# Designing a minibinder for a DUF1579 protein

The surface the binder covers is a stretch of strands and loops, where aromatic side chains lie among charged and polar ones. It belongs to a DUF1579 domain-containing protein from Planctomycetota, possibly a single domain of it.

Target: MEVTPCLDCLSAPAGTWTGLRVNPVSGESFPMSVEIDDGGRQFIGTVQTDEITFWRFSGHVVDGADFTADERAEWESALGREVTADLLLIEFEPETKLEGHFIRGTFRACIEDDAMTGIQVDGEYQHEFSLLWQS

Starting binder: SERIKKLYKHMKDGYVDYKHGPIRDEEEFLEYGRDYIKYAFPNLSEEEIDKLADILIKAFEKGELTEEEFEKIVKEFLNQ

A model of the two together, with the target as the first chain:
């Protein structure tokens, strides 16, 4: 088997990030965690959006290098930052409730250094989150 | 009392999401309230949970509901 490592290929790491999710309208914040079971360009895991709410999700890496101008503008607006071709972007959706109440929308984030930061988007409304890698 | 404070935090957030965010209608807000009431008071019957949820949702609809007002409503309900 030929092994050619792709040192610059973007893939999501496995691990757990924890921190806070904030509703900017209510001003309330809640504990949030994201666990990615196995890394890769496609992945599954568990998202916790508060003390009681846990869902399985599926997600994938989003390749910013392939963005149209409209896609780049959308992601930069959502993240509040410049999106470079080598920024690790992920998008995931809750699929199966484990506990708690319903979760709506799509989660869009970037992973940089130890941080996962992003938004939960449902139409015009969004909750912001900022998580730190735990393990 | 800590359980009531956490319940207030969650229901206040849910009410904001109902009026200005992703909770689309009163049925979704009611389901949201029932979930957190059940978490806060797991020994309540389904009927009691439904009644308390309805009371609290109506209290939120009347206007700004303070934590103190919320706590009073919950305590009175539980002491019946």
């Amino acid at each position: 088997m030929e092994v050619t490592p792709c040192l610059d290929c973007l893939s999501a790491p496995a691990g757990t990030w924890t921190g806070l999710r904030v509703n900017p309208v209510s001003g309330e914040s809640f504990p949030m965690s994201v666990e990615i079971d196995d890394g890769g360009r496609q992945f599954i895991g568990t998202v916790q959006t508060d003390e009681i709410t846990f869902w399985r999700f599926s997600g994938h890496v989003v390749d910013g290098a392939d963005f149209t101008a409209d896609e780049r503008a959308e992601w930069e607006s959502a993240l509040g930052r410049e999106v470079t071709a080598d920024l690790l972007l992920i998008e995931f959706e809750p699929e199966t409730k484990l506990e708690g109440h319903f979760i709506r929308g799509t989660f869009r984030a970037c992973i940089e250094d130890d941080a996962m930061t992003g938004i939960q988007v449902d139409g015009e409304y969004q909750h912001e989150f900022s998580l730190l890698w735990q393990s | 009392s800590e359980r009531i404070k956490k319940l207030y935090k969650h229901m206040k957030d849910g009410y904001v999401d109902y009026k200005h965010g992703p909770i689309r209608d009163e049925e979704e807000f009611l389901e949201y309230g029932r979930d957190y009431i059940k978490y806060a008071f797991p020994n309540l019957s389904e009927e009691e949970i439904d009644k308390l949820a309805d009371i609290l949702i109506k209290a939120f609809e009347k206007g700004e509901l303070t934590e103190e007002e919320f706590e009073k409503i919950v305590k009175e309900f539980l002491n019946q």

The 80-residue binder meets this surface with two helices and the loop between them. All structures and outcomes here come from a prediction model's view of the interface, not from measurement. Each round changes the working design, meaning the best binder so far.

## Where the helices meet the target

Binder His10, in helix 1, rests against target Phe30 and Asp50 and hydrogen-bonds to Glu51. What does His10Tyr do?

Result: The variant scores level with the start, which remains the working design. Tyrosine keeps these partners and also bonds to Glu51's backbone, so either polar ring seems to serve.

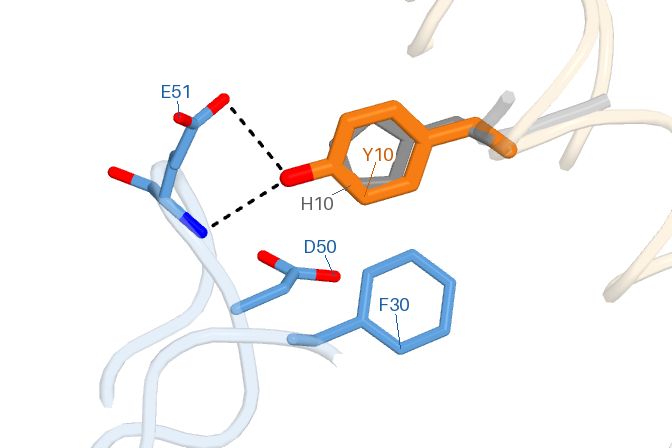
His10Tyr beside target Phe30, Asp50 and Glu51, with the old side chain gray, the new one orange and target residues blue. The close-ups each come from a single predicted structure, whose polar contacts are dashed; the text counts only contacts that most of the models share.

Tyr36, in helix 2, lies against target Asp50, Ile52 and His101, hydrogen-bonding to Asp50 and His101. How does Tyr36Asp fare?

Result: The model sees little difference, and tyrosine stays. Aspartate retains only the bond to His101, which suggests that a polar group can stand in for the ring.

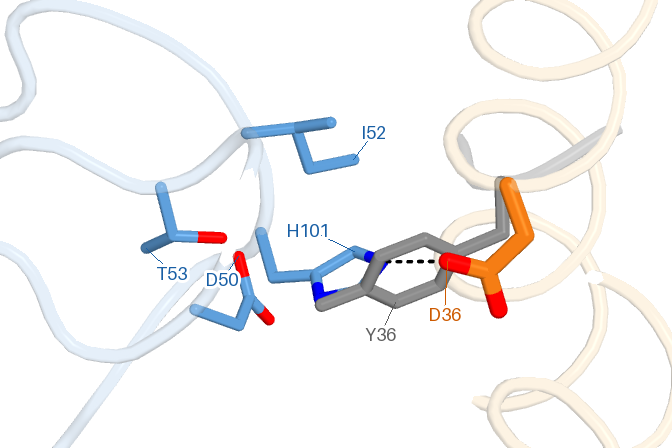
Tyr36Asp with target Asp50, Ile52, Thr53 and His101.

Lys9, in helix 1, touches target Glu28 and Phe30 and bonds to Ser29's backbone. What follows from Lys9Arg?

Result: Another tie, so lysine remains. Arginine gains a salt bridge to target Glu28 but leaves Phe30, apparently an even trade.

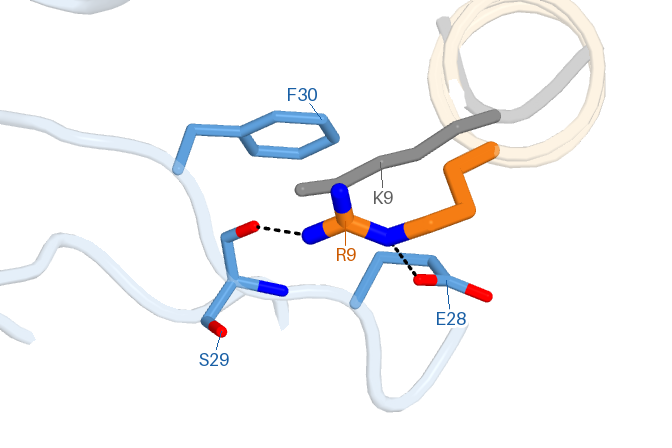
Lys9Arg with target Glu28, Ser29 and Phe30.

## Around the target's Ile52 and His101

The binder's loop residue Arg24 sits against target Arg104 and forms a salt bridge with Asp122, while Asp35 in helix 2 touches His101. What about Arg24Tyr/Asp35Leu?

Result: The pair is more likely to bind, by the model, and becomes the working design. Tyr24 only grazes Arg104, Leu35 covers Ile52, Gly100 and His101, and binder Tyr36 gains a hydrogen bond to target Thr53. This round alone cannot divide the credit.

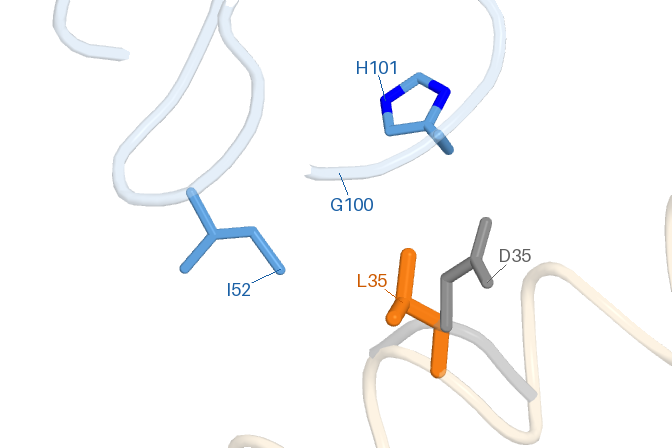
Asp35Leu with target Ile52, Gly100 and His101.

Back in helix 1, His10 contacts target Phe30, Asp50 and Glu51. What happens with His10Ala?

Result: It scores far below the working design, and the model cannot place the binder with confidence. A methyl group presumably supplies neither the packing nor the hydrogen bonding of histidine or tyrosine.

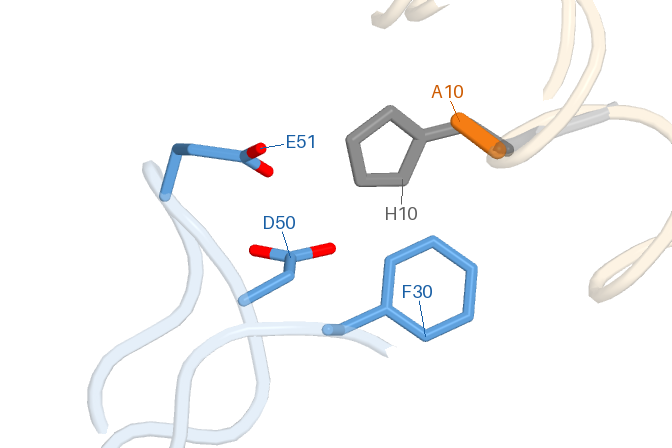
His10Ala, laid onto the earlier design's pose, with target Phe30, Asp50 and Glu51.

Leu35 lies over target Ile52, Gly100 and His101. How does Leu35Trp compare?

Result: Binding is less likely, by the model. Tryptophan reaches the same residues, but binder Tyr36 loses its bond to Thr53, so the bulky ring may disturb its neighbour.

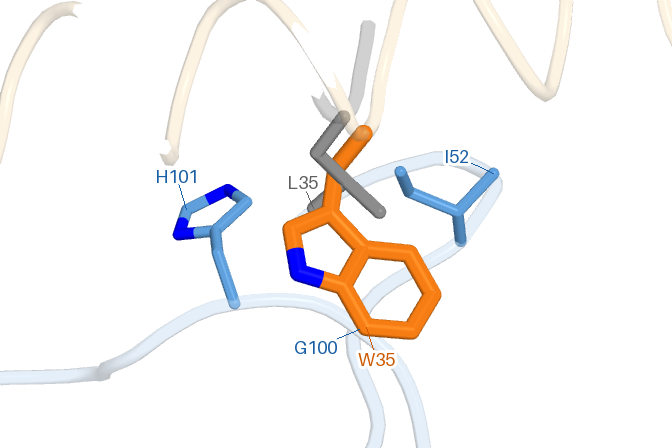
Leu35Trp with target Ile52, Gly100 and His101.

And Leu35Lys, on that same patch?

Result: This also scores below leucine. Lysine packs only against Gly100 and brings its charge near target Lys97, so lost packing and repulsion may both contribute.

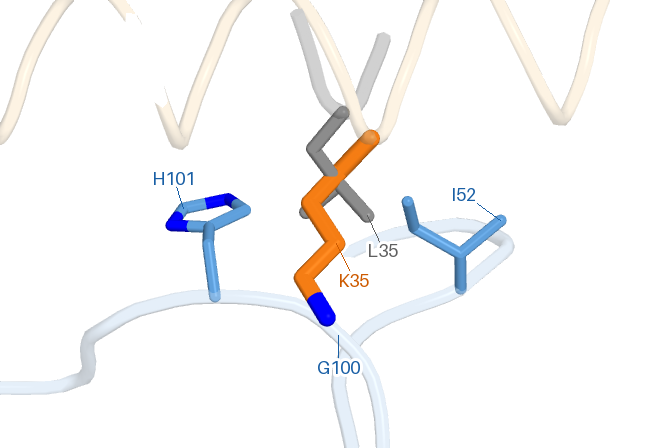
Leu35Lys with target Ile52, Gly100 and His101.

Tyr36 now hydrogen-bonds to target Asp50, Thr53 and His101 and leans on Ile52. What does Tyr36Leu bring?

Result: By the model, the variant is far less likely to bind, and its placement is uncertain. Unlike tyrosine or aspartate, leucine has no hydrogen-bonding side chain, a plausible cause, although aspartate was tried in a different background.

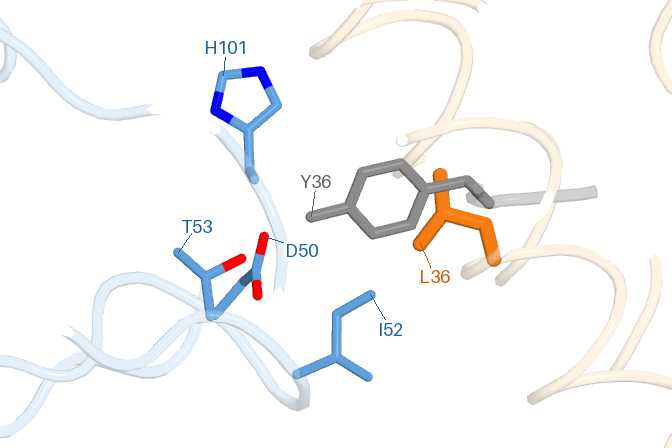
Tyr36Leu with target Asp50, Ile52, Thr53 and His101.

## Along the strands and the loop at Phe102

Asp13, in helix 1, hydrogen-bonds to target Asn23 and touches Phe30. Where does Asp13Tyr land?

Result: It lands below the working design. Tyrosine keeps Phe30 but loses Asn23, and binder Lys12 loses its salt bridge to target Glu28. The ring may be too large for this polar spot.

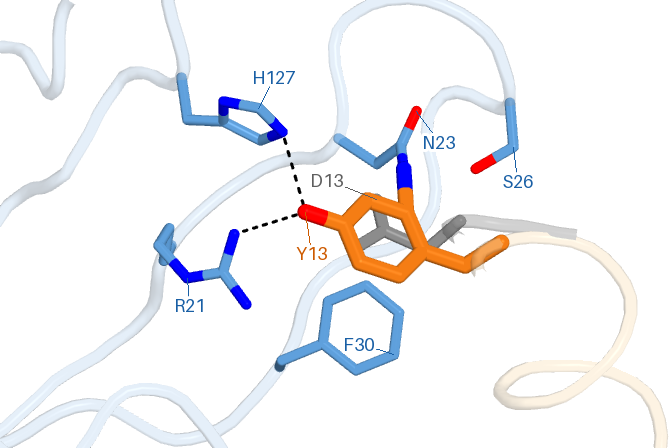
Asp13Tyr with target Arg21, Asn23, Ser26, Phe30 and His127.

Tyr24 just brushes target Arg104. What comes of the reversal, Tyr24Arg?

Result: It scores above the working design and replaces it. Arginine packs against Arg104 again, and the closer contact seems to outweigh their like charges. Asp35Leu is now the only difference from the start, so it earns the credit for the earlier gain.

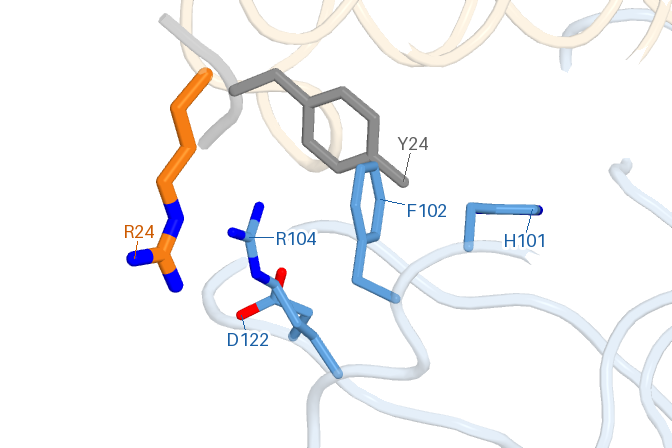
Tyr24Arg with target His101, Phe102, Arg104 and Asp122.

In this design Leu35 rests on target Gly100 and His101. What is the effect of Leu35Gly?

Result: The model makes binding much less likely. Glycine has only a faint contact with Ile52, probably leaving the patch uncovered, and it may also loosen the helix.

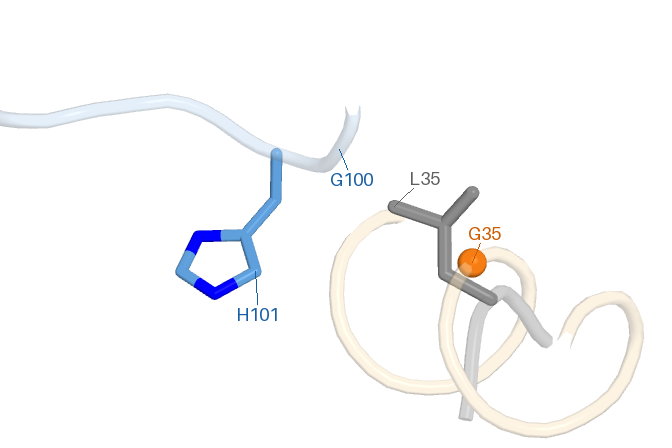
Leu35Gly with target Gly100 and His101.

In helix 1, Lys9 contacts target Glu28, Ser29 and Phe30, while Asp17 hydrogen-bonds to Asn23 and Tyr125. How does Lys9Trp/Asp17Phe do?

Result: The pair falls far below the working design. Trp9 lies against Ser26 and Glu28, Phe17 scarcely reaches Asp122, and the hydrogen bonds at both positions disappear. Losing polar contacts is a likely cause, but neither change can be blamed alone.

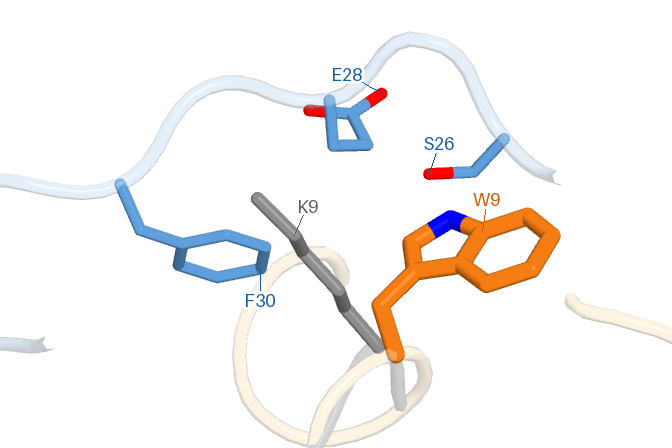
Lys9Trp, with the old binder laid onto the new pose, beside target Ser26, Glu28 and Phe30.

## The binder's loop and helix 1

Ile23, in the loop, has no consistent contact with the target. What does Ile23Asn do?

Result: The variant is less likely to bind, by the model. Asparagine hardly touches target Arg104, while binder Pro22 loses its contacts with Arg104 and Tyr125, and Arg24 no longer packs on Arg104. Isoleucine may help hold the loop in shape.

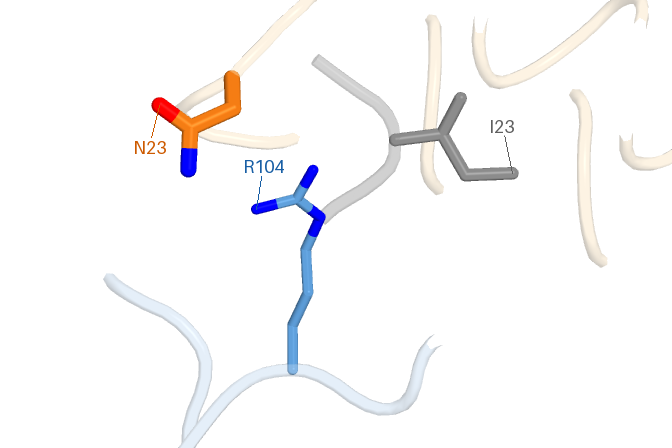
Ile23Asn, with the old binder laid onto the new pose, beside target Arg104.

Next door, Pro22 touches target Tyr125 and bonds through its backbone to Arg104. How does Pro22Met turn out?

Result: It scores far above the working design and is carried forward. Methionine keeps the backbone bond and stretches across Gln120, Tyr125 and His127, while binder Asp17 trades its bond to target Asn23 for one to His127. A long, flexible, uncharged chain seems to cover surface that proline cannot reach.

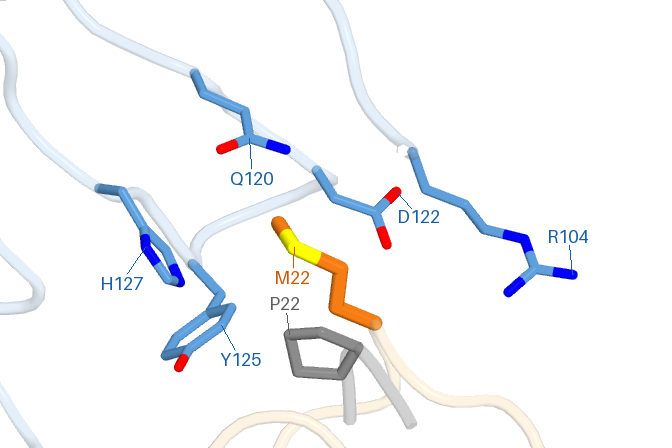
Pro22Met with target Arg104, Gln120, Asp122, Tyr125 and His127.

In helix 1, Lys6 skims target Glu51, and His10 bonds to it while resting on Phe30 and Asp50. What of Lys6Tyr/His10Ile?

Result: Binding becomes far less likely, by the model. Tyr6 bonds to Glu51, while Ile10 keeps the packing but loses its hydrogen bond. That fits a need for a polar ring at position 10, though the two changes are not separated.

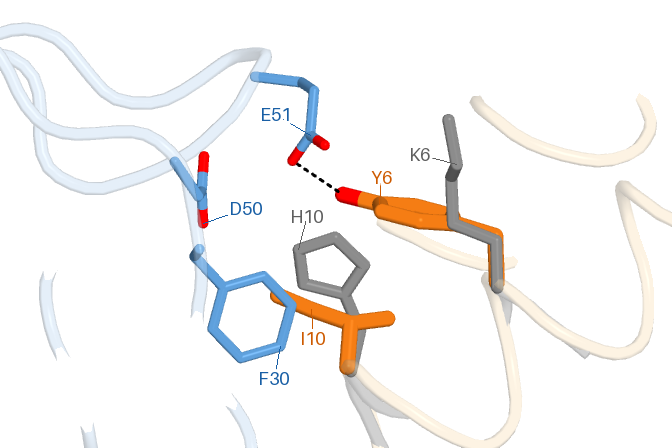
Lys6Tyr/His10Ile with target Phe30, Asp50 and Glu51.

Met22 spans target Gln120, Tyr125 and His127. What happens with Met22Glu?

Result: Glutamate scores far below methionine, which stays. It keeps Tyr125 and the backbone bond to Arg104, but leaves Gln120 and His127 and sits by Asp122, whose negative charge probably repels it.

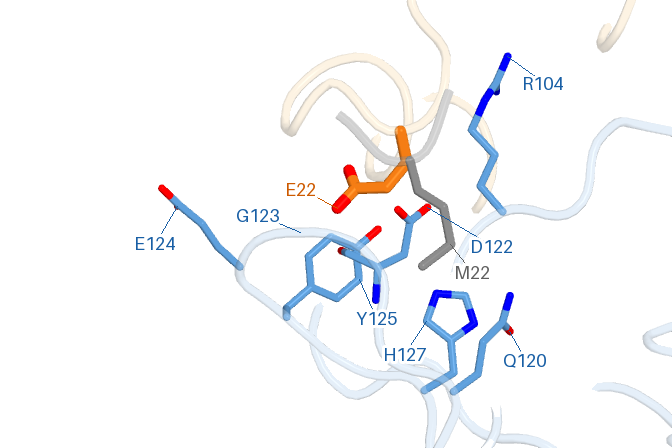
Met22Glu with target Arg104, Gln120, Asp122, Tyr125 and His127.

## What the target wants

The best design carries Pro22Met/Asp35Leu. It scores far above the start, and its predicted interface is confident.

Final binder: SERIKKLYKHMKDGYVDYKHGMIRDEEEFLEYGRLYIKYAFPNLSEEEIDKLADILIKAFEKGELTEEEFEKIVKEFLNQ

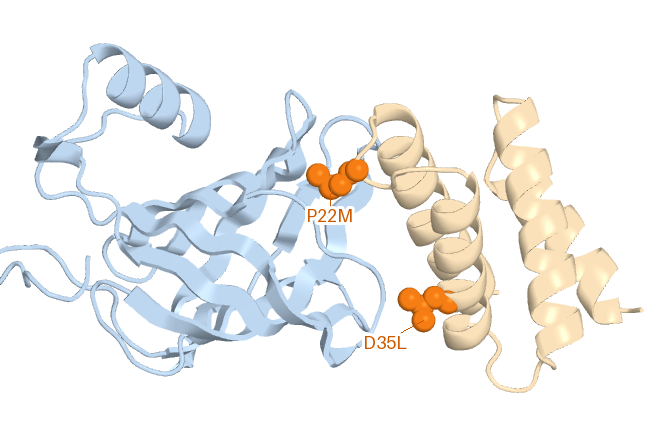
The final complex, with the target pale blue, the binder pale orange and side chains that differ from the start as orange spheres.

The predictions favor nonpolar side chains at two binder positions: a long, flexible methionine at 22, over target Gln120, Tyr125 and His127, and a medium-sized leucine at 35, over Ile52, Gly100 and His101. They disfavor glutamate at 22, and charge, great bulk or no side chain at 35.

Around target Asp50 and Glu51, they favor side chains that can hydrogen-bond: histidine or tyrosine at binder position 10, and tyrosine at 36, where aspartate was also tolerated. Purely nonpolar replacements there are best avoided.

Along helix 1, the model prefers lysine or arginine at 9 and aspartate at 13 and 17 over the aromatic rings tried, though the evidence against rings at 9 and 17 comes from a paired change. In the loop, it favors keeping Ile23 and Arg24, even though the isoleucine makes little direct contact and the arginine sits beside a like charge.